# How point mutations change a nanobody's predicted fit to EC51a

The target is EC51a, a protein from the fungus Colletotrichum. The sequence used here may be a single domain of it.

Target sequence: MRFLQLLAYCAAASGLALPKPDTELAVRAPGDLATTKSQAFDADGILSRDSSAAWIEAEKVVGTLSHNTNYYFMSCNKAYPGQKGMTPSQQYTIDETGCLHVGLIIGKTAVFQKKFKASYLHVRRLADNPNTWTQTRHDWDEVKRMQRIDYGGTTSSSKGNLDRVVRKGEEWIALSGGQYSEDWNCLAYYRFMASKL

The binding site combines a helix, a neighboring strand and the loops beside them. The binder is a 121-residue nanobody (VHH).

Starting nanobody: QVQLVESGGGLVQAGGSLRLSCAASGFTFSIAAMGWYRQAPGKQRELVAAIFSTGYILYADFVKGRFTISRGNAKNTVYLQMNSLSVEDTAVYYCATLARNRDTYSSRLYWGQGTQVTVSS

The predicted pose of the binder on its target:
């Protein structure tokens, strides 16, 4: 029995894994968001020397971006069509936003170049620590394909400082006490974080 | 590996006091946020108090003024002084740390095993 289960597990892991959208209820996987580089091209498929992929994505929802300016967005990953088994908290997030999973994108535009250096911050309940939230930061300087981003606003350089923003997320985790509900989920995390910018 | 060991729990009469201690190891204590949480039977785990490396302190509304969180960085220990205890304070108390990976900026809570506090009327 244990030998057969191991063989089945190994076969499933060897190349049959399919991509899943980010969720707040995810097994931690290395490099979930590490594939942001390859899709940052202009209309002819050549990366513009004038604009980064992150700048282009931010520009789509803001319009004209200002230089030397801190911007933030809500990230959105939607459920698969026909996906079932969503928790009441996940369904609340979908009803409120159309998104299964949300997080914070925050960064700063360059002084002279059309570059947007940003971080993606979100919280998940990982299988190895299911009684609390884990905040994870990723670079968002290459486009991670989010199905949507929503413009949140601008903030000051001091409020948008990465160390400060991470610390505000840590405050939210502490306040949550590991709770999971409509009041303590990824959308509540985003709303709290936005309120501190 | 993160290790948190609580002590100081036990039985106490209403109106009494207890001091909880939590010895920490396996991470850089001086930069971590530390906290105390509690869980009564049938209830969700809830924040009691947290102390951040910056000196910022959070207290739950229900315990403000009666409990005091403090940290001894030289001893890698966090404390919770609990005064004016009532039956409603009966719970398992958990030490927690919010540890950050400095390279990735990722953060999560880690829990101790808990210590029972029982307040008799």
């Amino acid at each position: 029995m244990r030998f057969l289960q191991l063989l089945a597990y190994c076969a499933a892991a060897s190349g049959l894994a399919l991509p899943k959208p980010d969720t707040e209820l995810a097994v931690r996987a290395p490099g979930d968001l590490a594939t942001t580089k390859s899709q940052a091209f202009d209309a002819d498929g050549i990366l513009s020397r004038d604009s980064s992929a992150a700048w282009i994505e931010a520009e789509k929802v803001v319009g004209t971006l200002s230089h030397n300016t801190n911007y933030y967005f809500m990230s959105c990953n939607k459920a698969y069509p026909g996906q079932k088994g969503m928790t009441p908290s996940q369904q609340y997030t979908i009803d409120e936003t159309g998104c299964l999973h949300v997080g914070l994108i925050i960064g700063k535009t360059a002084v002279f170049q059309k570059k947007f250096k940003a971080s993606y911050l979100h919280v998940r309940r990982l299988a190895d620590n299911p009684n609390t939230w884990t905040q994870t930061r990723h670079d968002w300087d290459e486009v991670k394909r989010m199905q949507r981003i929503d413009y949140g606003g601008t903030t000051s350089s001091s409020k948008g400082n990465l160390d400060r923003v991470v610390r505000k997320g840590e405050e939210w985790i502490a306040l949550s006490g590991g709770q999971y509900s409509e009041d303590w989920n990824c959308l509540a995390y985003y709303r709290f974080m936005a309120s501190k910018l | 590996q993160v290790q948190l060991v609580e002590s100081g729990g036990g039985l106490v009469q209403a109106g009494g006091s207890l001091r909880l201690s939590c010895a920490a190891s396996g991470f850089t204590f001086s930069i971590a946020a530390m906290g105390w949480y509690r869980q009564a039977p049938g209830k969700q785990r809830e924040l009691v108090a947290a102390i951040f490396s910056t000196g910022y302190i959070l207290y739950a509304d229900f315990v403000k003024g009666r409990f005091t969180i403090s940290r001894g960085n030289a001893k890698n220990t966090v404390y919770l002084q609990m005064n004016s205890l009532s039956v409603e304070d009966t719970a398992v108390y958990y030490c927690a740390t919010l540890a950050r990976n400095r390279d990735t900026y990722s953060s999560r809570l880690y829990w101790g095993q808990g210590t029972q506090v029982t307040v008799s009327s």

Numbering is sequential along each chain, with no antibody scheme applied. The target's helix offers charged residues (D163, R167, E170, E171), followed by a hydrophobic stretch (I173, A174, L175). Its strand contributes T134 to R137, and its loops include D128, N129, T132 and G177 to Y180.

All contacts and outcomes below come from evaluating the interface in computed structures, and none is measured. Each mutant is made from the template, meaning the best design so far, and is compared with it.

## 1. S107G

Binder S107, in CDR3, pairs its backbone with target Q135 and both packs against and hydrogen bonds to target E170. With glycine here, predicted affinity is about the same, and the template keeps serine.

The backbone pairing survives, while the E170 contacts disappear, as does the salt bridge from binder R108 to target D128. The serine hydroxyl appears to be dispensable.

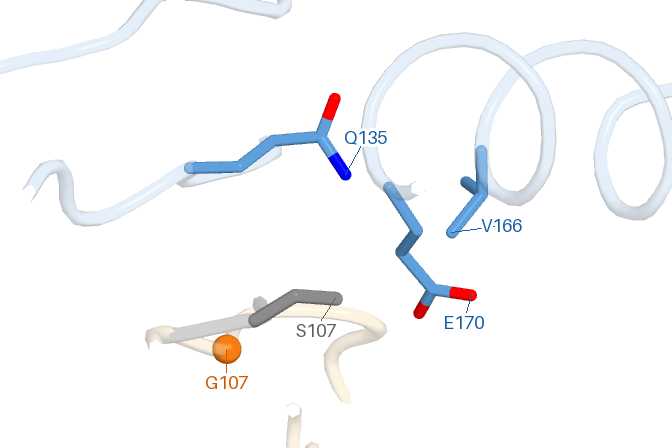
S107G beside target Q135, V166 and E170, with the old side chain in gray, the new residue in orange and the target in blue. In every panel, a dashed line is a polar contact in that particular model; the text counts only contacts that most of the models share.

## 2. S106T

Binder S106, in CDR3, only grazes target Q135, T136 and R137. The mutant ranks higher, so S106T enters the template.

Threonine makes similarly faint contact, now with target T134, Q135 and T136. Elsewhere, binder F52 loses its packing against target E170, T54 leaves target R167, and R108 loses its salt bridge to target D128. These contacts do not explain the gain.

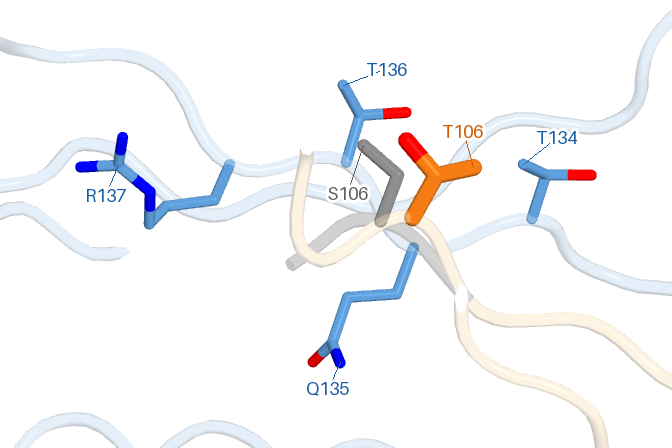
S106T alongside target strand residues T134 to R137.

## 3. L98K

Binder L98, in CDR3, rests against E170, I173 and A174 on the target helix. Lysine is predicted to destabilize the complex severely, and leucine stays.

The model cannot place this mutant reliably, so there are no new contacts to interpret. A likely cause is the cost of burying a charge against I173 and A174, even with an acidic residue nearby.

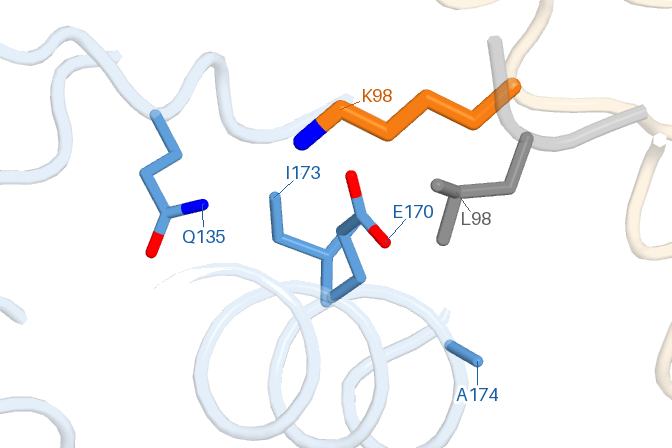
L98K overlaid on the template's pose, near target Q135, E170, I173 and A174.

## 4. T106Q

Binder T106 lightly brushes target T134, Q135 and T136. The glutamine mutant ranks about level with the template and is not carried forward.

The longer side chain packs against target T134 and T136. Binder Y105 gains a backbone hydrogen bond with target R137, and R108 and L109 also add contacts, but Y105 lets go of target L162, D163 and V166. Gains along the strand may be offset by losses on the helix.

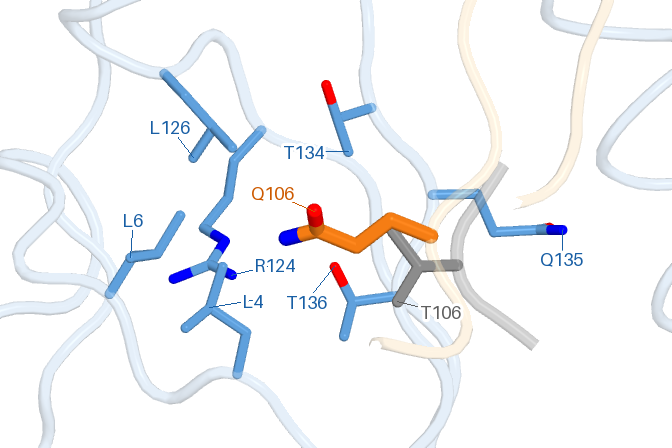
T106Q with nearby target residues, including L126, T134, Q135 and T136.

## 5. S107K

Binder S107 sits between the target's strand and helix, bonded to Q135 and E170. Predicted affinity is far lower with lysine, so the template is unchanged.

K107 keeps the backbone pairing and forms a salt bridge with target E170. However, binder R100 loses its own bridge to E170 and its packing against target V166. Since glycine is tolerated, the likely problem is a long, positive side chain crowding this space and competing with R100.

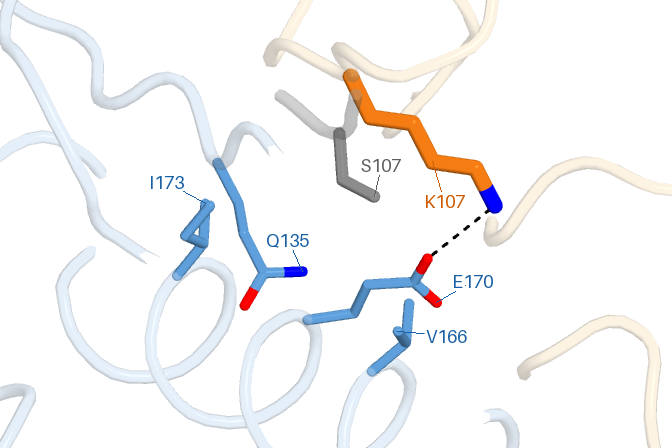
S107K among target Q135, V166, E170 and I173.

## 6. Y56R

Binder Y56, in CDR2, lies against target E171. Arginine leaves the predicted stability of the complex essentially unchanged, and tyrosine is retained.

R56 preserves the packing and adds a salt bridge to E171, but it also comes close to the positive charge of target K168. The attraction and repulsion may roughly cancel.

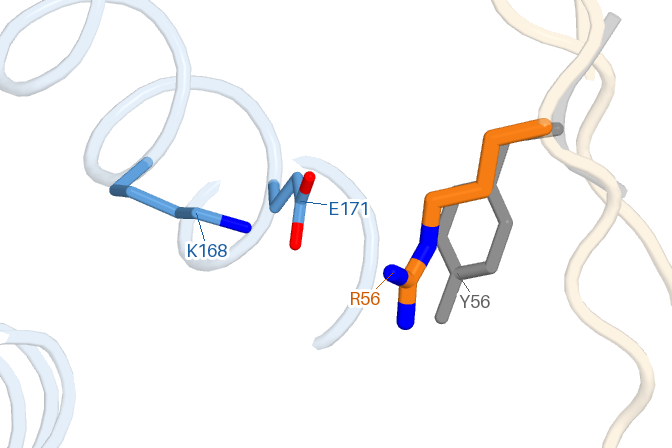
Y56R near target K168 and E171.

## 7. Y56F

This mutation removes the hydroxyl from binder Y56, which packs against target E171. By the model, the mutant is about as likely to bind as the template, which stays in place.

Phenylalanine makes the same contact, and binder L109 picks up target G177. The hydroxyl seems to contribute little.

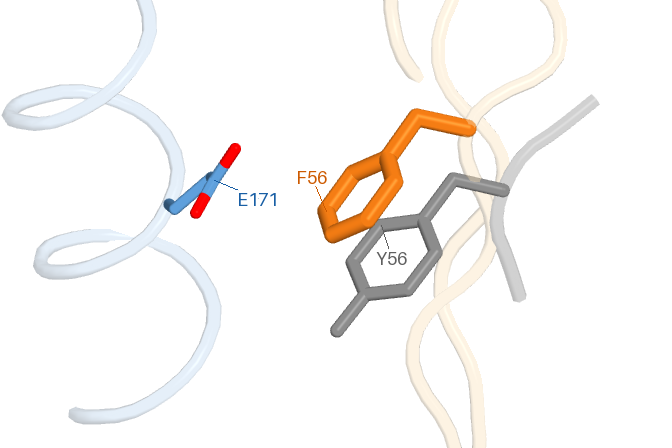
Y56F next to target E171.

## 8. Y105L

Binder Y105, in CDR3, touches target R137, L162 and V166 and hydrogen bonds to target D163. Leucine is predicted to stabilize the complex, and the template becomes Y105L/S106T.

L105 still packs against R137 and now pairs with its backbone. Binder R100 gains a salt bridge to D163 and packing against target E170, though it leaves V166, and binder F52 loses target E171. Removing the large ring plausibly lets CDR3 settle along the strand while freeing D163 for a charged partner.

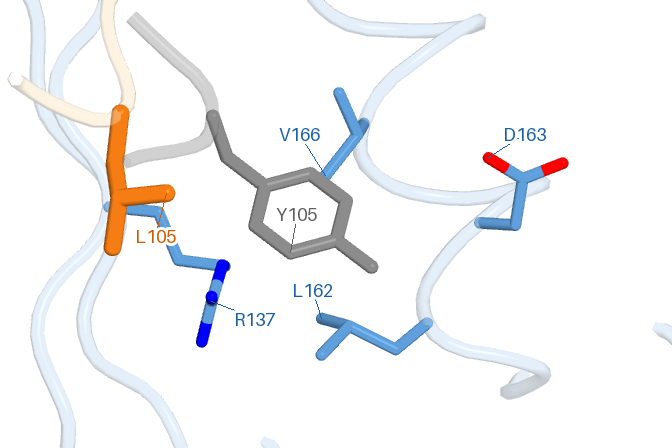
Y105L with target R137, L162, D163 and V166.

## 9. R100K

Binder R100, in CDR3, now forms salt bridges with target D163 and E170 and packs against the latter. The lysine mutant ranks lower and is set aside.

K100 retains only the E170 bridge, and contacts gained by binder F52, Y56 and R108 do not make up the difference. Arginine's broad guanidinium group can probably span the acidic residues in a way that lysine's amine cannot.

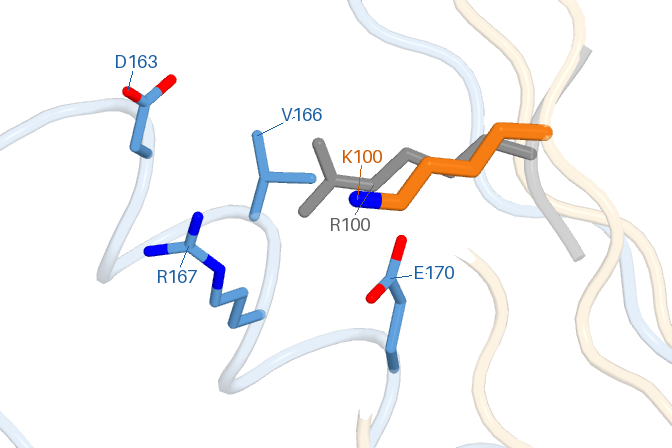
R100K beside target helix residues D163, V166, R167 and E170.

## 10. L109S

Binder L109, in CDR3, leans on target I173, and its backbone hydrogen bonds to target T132. Serine lowers predicted affinity, so leucine remains.

S109 bonds to the backbone of target W133 through both its own backbone and its hydroxyl, but the I173 contact is gone. Binder L105 also loses its backbone pairing with target R137. The new polar bonds apparently cannot replace hydrophobic packing.

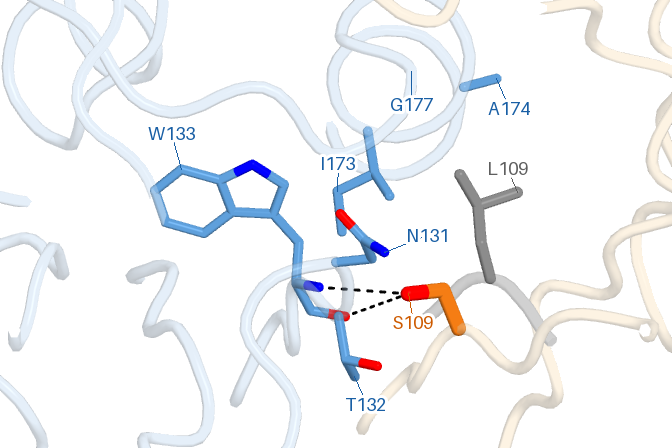
L109S with target residues including T132, W133, I173 and G177.

## 11. L98R

In the current template, binder L98 packs against target E170 and I173. By the model, the arginine mutant is far less likely to bind, and it is dropped.

As with lysine, no dependable bound arrangement emerges. Together, these results suggest that this part of the helix needs a nonpolar partner and accommodates long, positive side chains poorly.

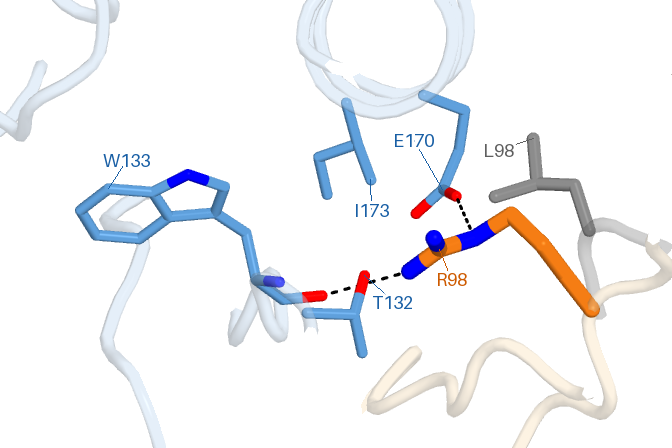
L98R overlaid on the template's pose, near target T132, W133, E170 and I173.

## 12. L109I

This mutation swaps binder L109, which contacts target T132 and I173, for its isomer. The change is predicted to destabilize the complex and is not kept.

Isoleucine still reaches I173, but its backbone hydrogen bond shifts to target N129. In the binder framework, Q44 and W111 lose hydrogen bonds to the backbones of target Y180 and N131, respectively. Branching closer to the backbone may shift the loop, which suggests that shape matters here as well as hydrophobicity.

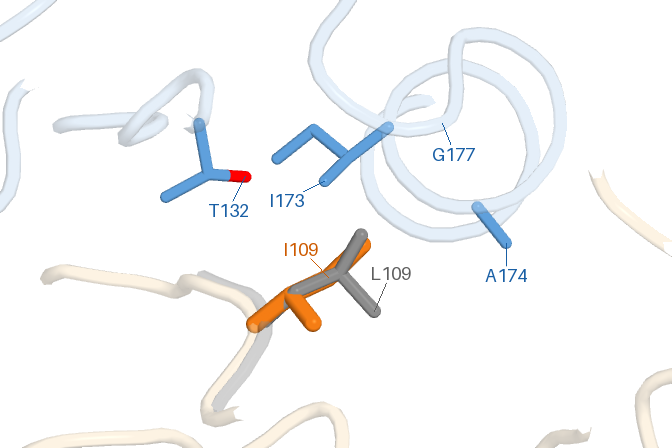
L109I among target T132, I173, A174 and G177.

## 13. R108K

Binder R108, in CDR3, hydrogen bonds to target N129 and lies across N129, T132 and T134. The mutant ranks far lower, and the template keeps arginine.

Lysine holds on to T134 and forms a salt bridge with target D128, but gives up N129 and T132. The backbone pairing of binder L105 with target R137 also goes. Positive charge alone seems insufficient, perhaps because this loop suits arginine's flat, hydrogen-bonding head.

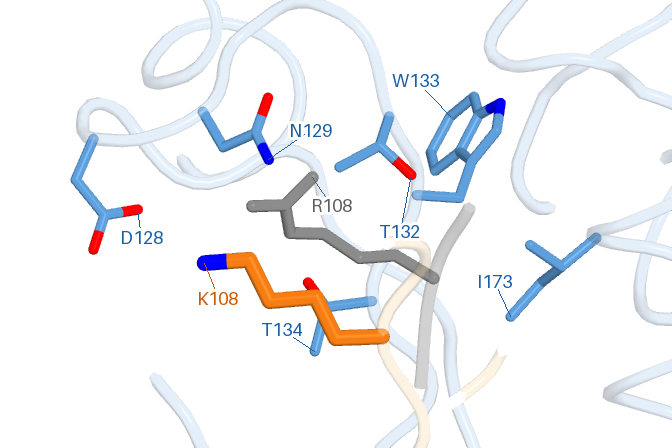
R108K with target residues including D128, N129, T132 and T134.

## 14. Y56L

In this template, binder Y56 has no consistent contact with the target. Predicted affinity is higher with leucine, making Y56L/Y105L/S106T the template.

Binder L56 and F52 both pack against target E171. Framework R45 gains packing against target N131 and a backbone pairing with target G178, while binder W111 loses its hydrogen bond to N131 and its contact with target G177. Leucine may fit beside E171 more easily than the larger residues, although arginine and phenylalanine were tried on an earlier template.

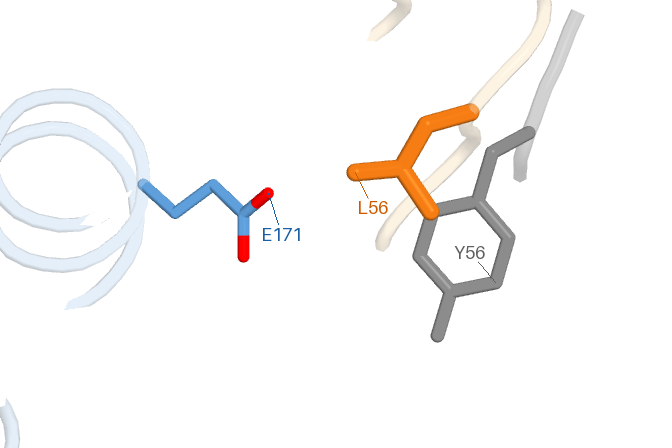
Y56L next to target E171.

## 15. Y110F

Binder Y110, in CDR3, makes no lasting contact with the target. Phenylalanine has no appreciable effect on the ranking, so tyrosine stays.

F110 does not engage the target either, as expected for a position outside the working interface.

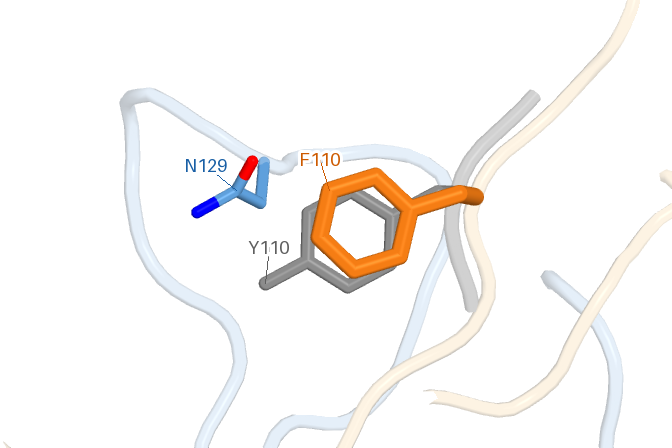
Y110F with target N129.

## 16. R108Y

Binder R108 now forms a salt bridge with target D128 and packs against target T132 and T134. Tyrosine is predicted to destabilize the complex greatly and is not adopted.

Y108 keeps only the T134 contact. Binder Q44 loses its hydrogen bond to target Y180, and R45 loses target N131 and G178. Since both lysine and tyrosine fall well short, the position probably needs arginine's combination of charge, reach and flat shape.

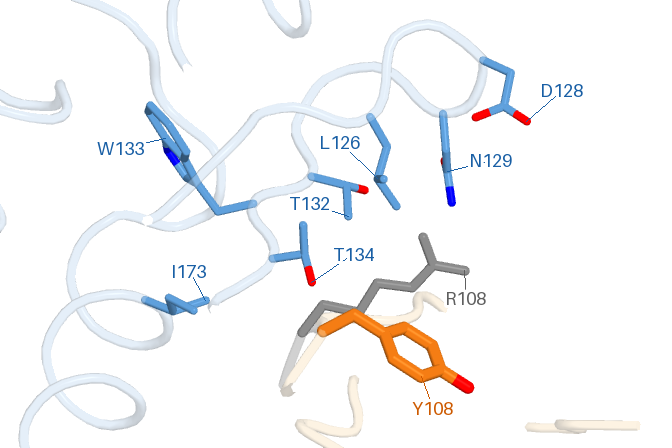
R108Y with target residues including D128, N129, T132 and T134.

## The best design and what EC51a wants from a binder

The top-ranked design is Y56L/Y105L/S106T. It ranks far higher than the starting nanobody, and its interface is predicted with confidence.

Final sequence: QVQLVESGGGLVQAGGSLRLSCAASGFTFSIAAMGWYRQAPGKQRELVAAIFSTGLILYADFVKGRFTISRGNAKNTVYLQMNSLSVEDTAVYYCATLARNRDTLTSRLYWGQGTQVTVSS

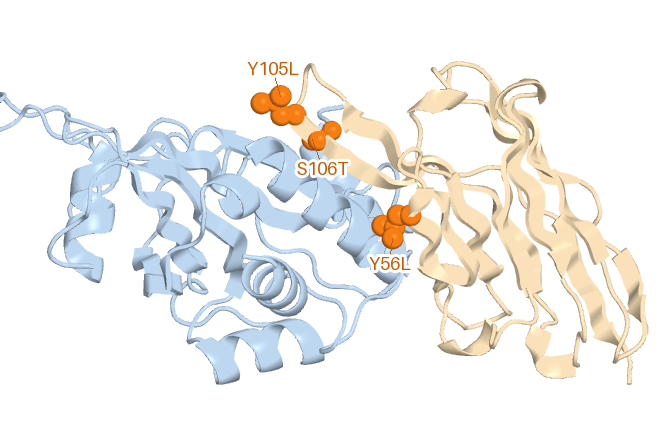
The final complex, with the target in pale blue, the binder in pale orange and the Y56L/Y105L/S106T side chains as orange spheres.

The predictions favor a CDR3 that pairs with the target strand, through the backbones of binder L105 and S107, while its side chains reach the helix and nearby loop. Leucines at binder positions 98 and 109 cover target I173. Arginine is preferred at 100, where it spans target D163 and E170, and at 108, where it lies along the target loop. Binder Y37, Q44 to L47 and L58 add contacts around target A174 to Y180, though no mutant tests their importance.

Around this core, the model prefers leucine to tyrosine at binder positions 56 and 105, threonine or glutamine at 106, and a small residue at 107. Position 110 accepts either tyrosine or phenylalanine.

The predictions argue against lysine or arginine at 98, lysine at 107, serine at 109 and tyrosine at 108. They also disfavor the seemingly conservative R100K, R108K and L109I. A new salt bridge to this acidic helix is not enough by itself to raise predicted affinity, so check what an added charge would displace and what else lies beside it.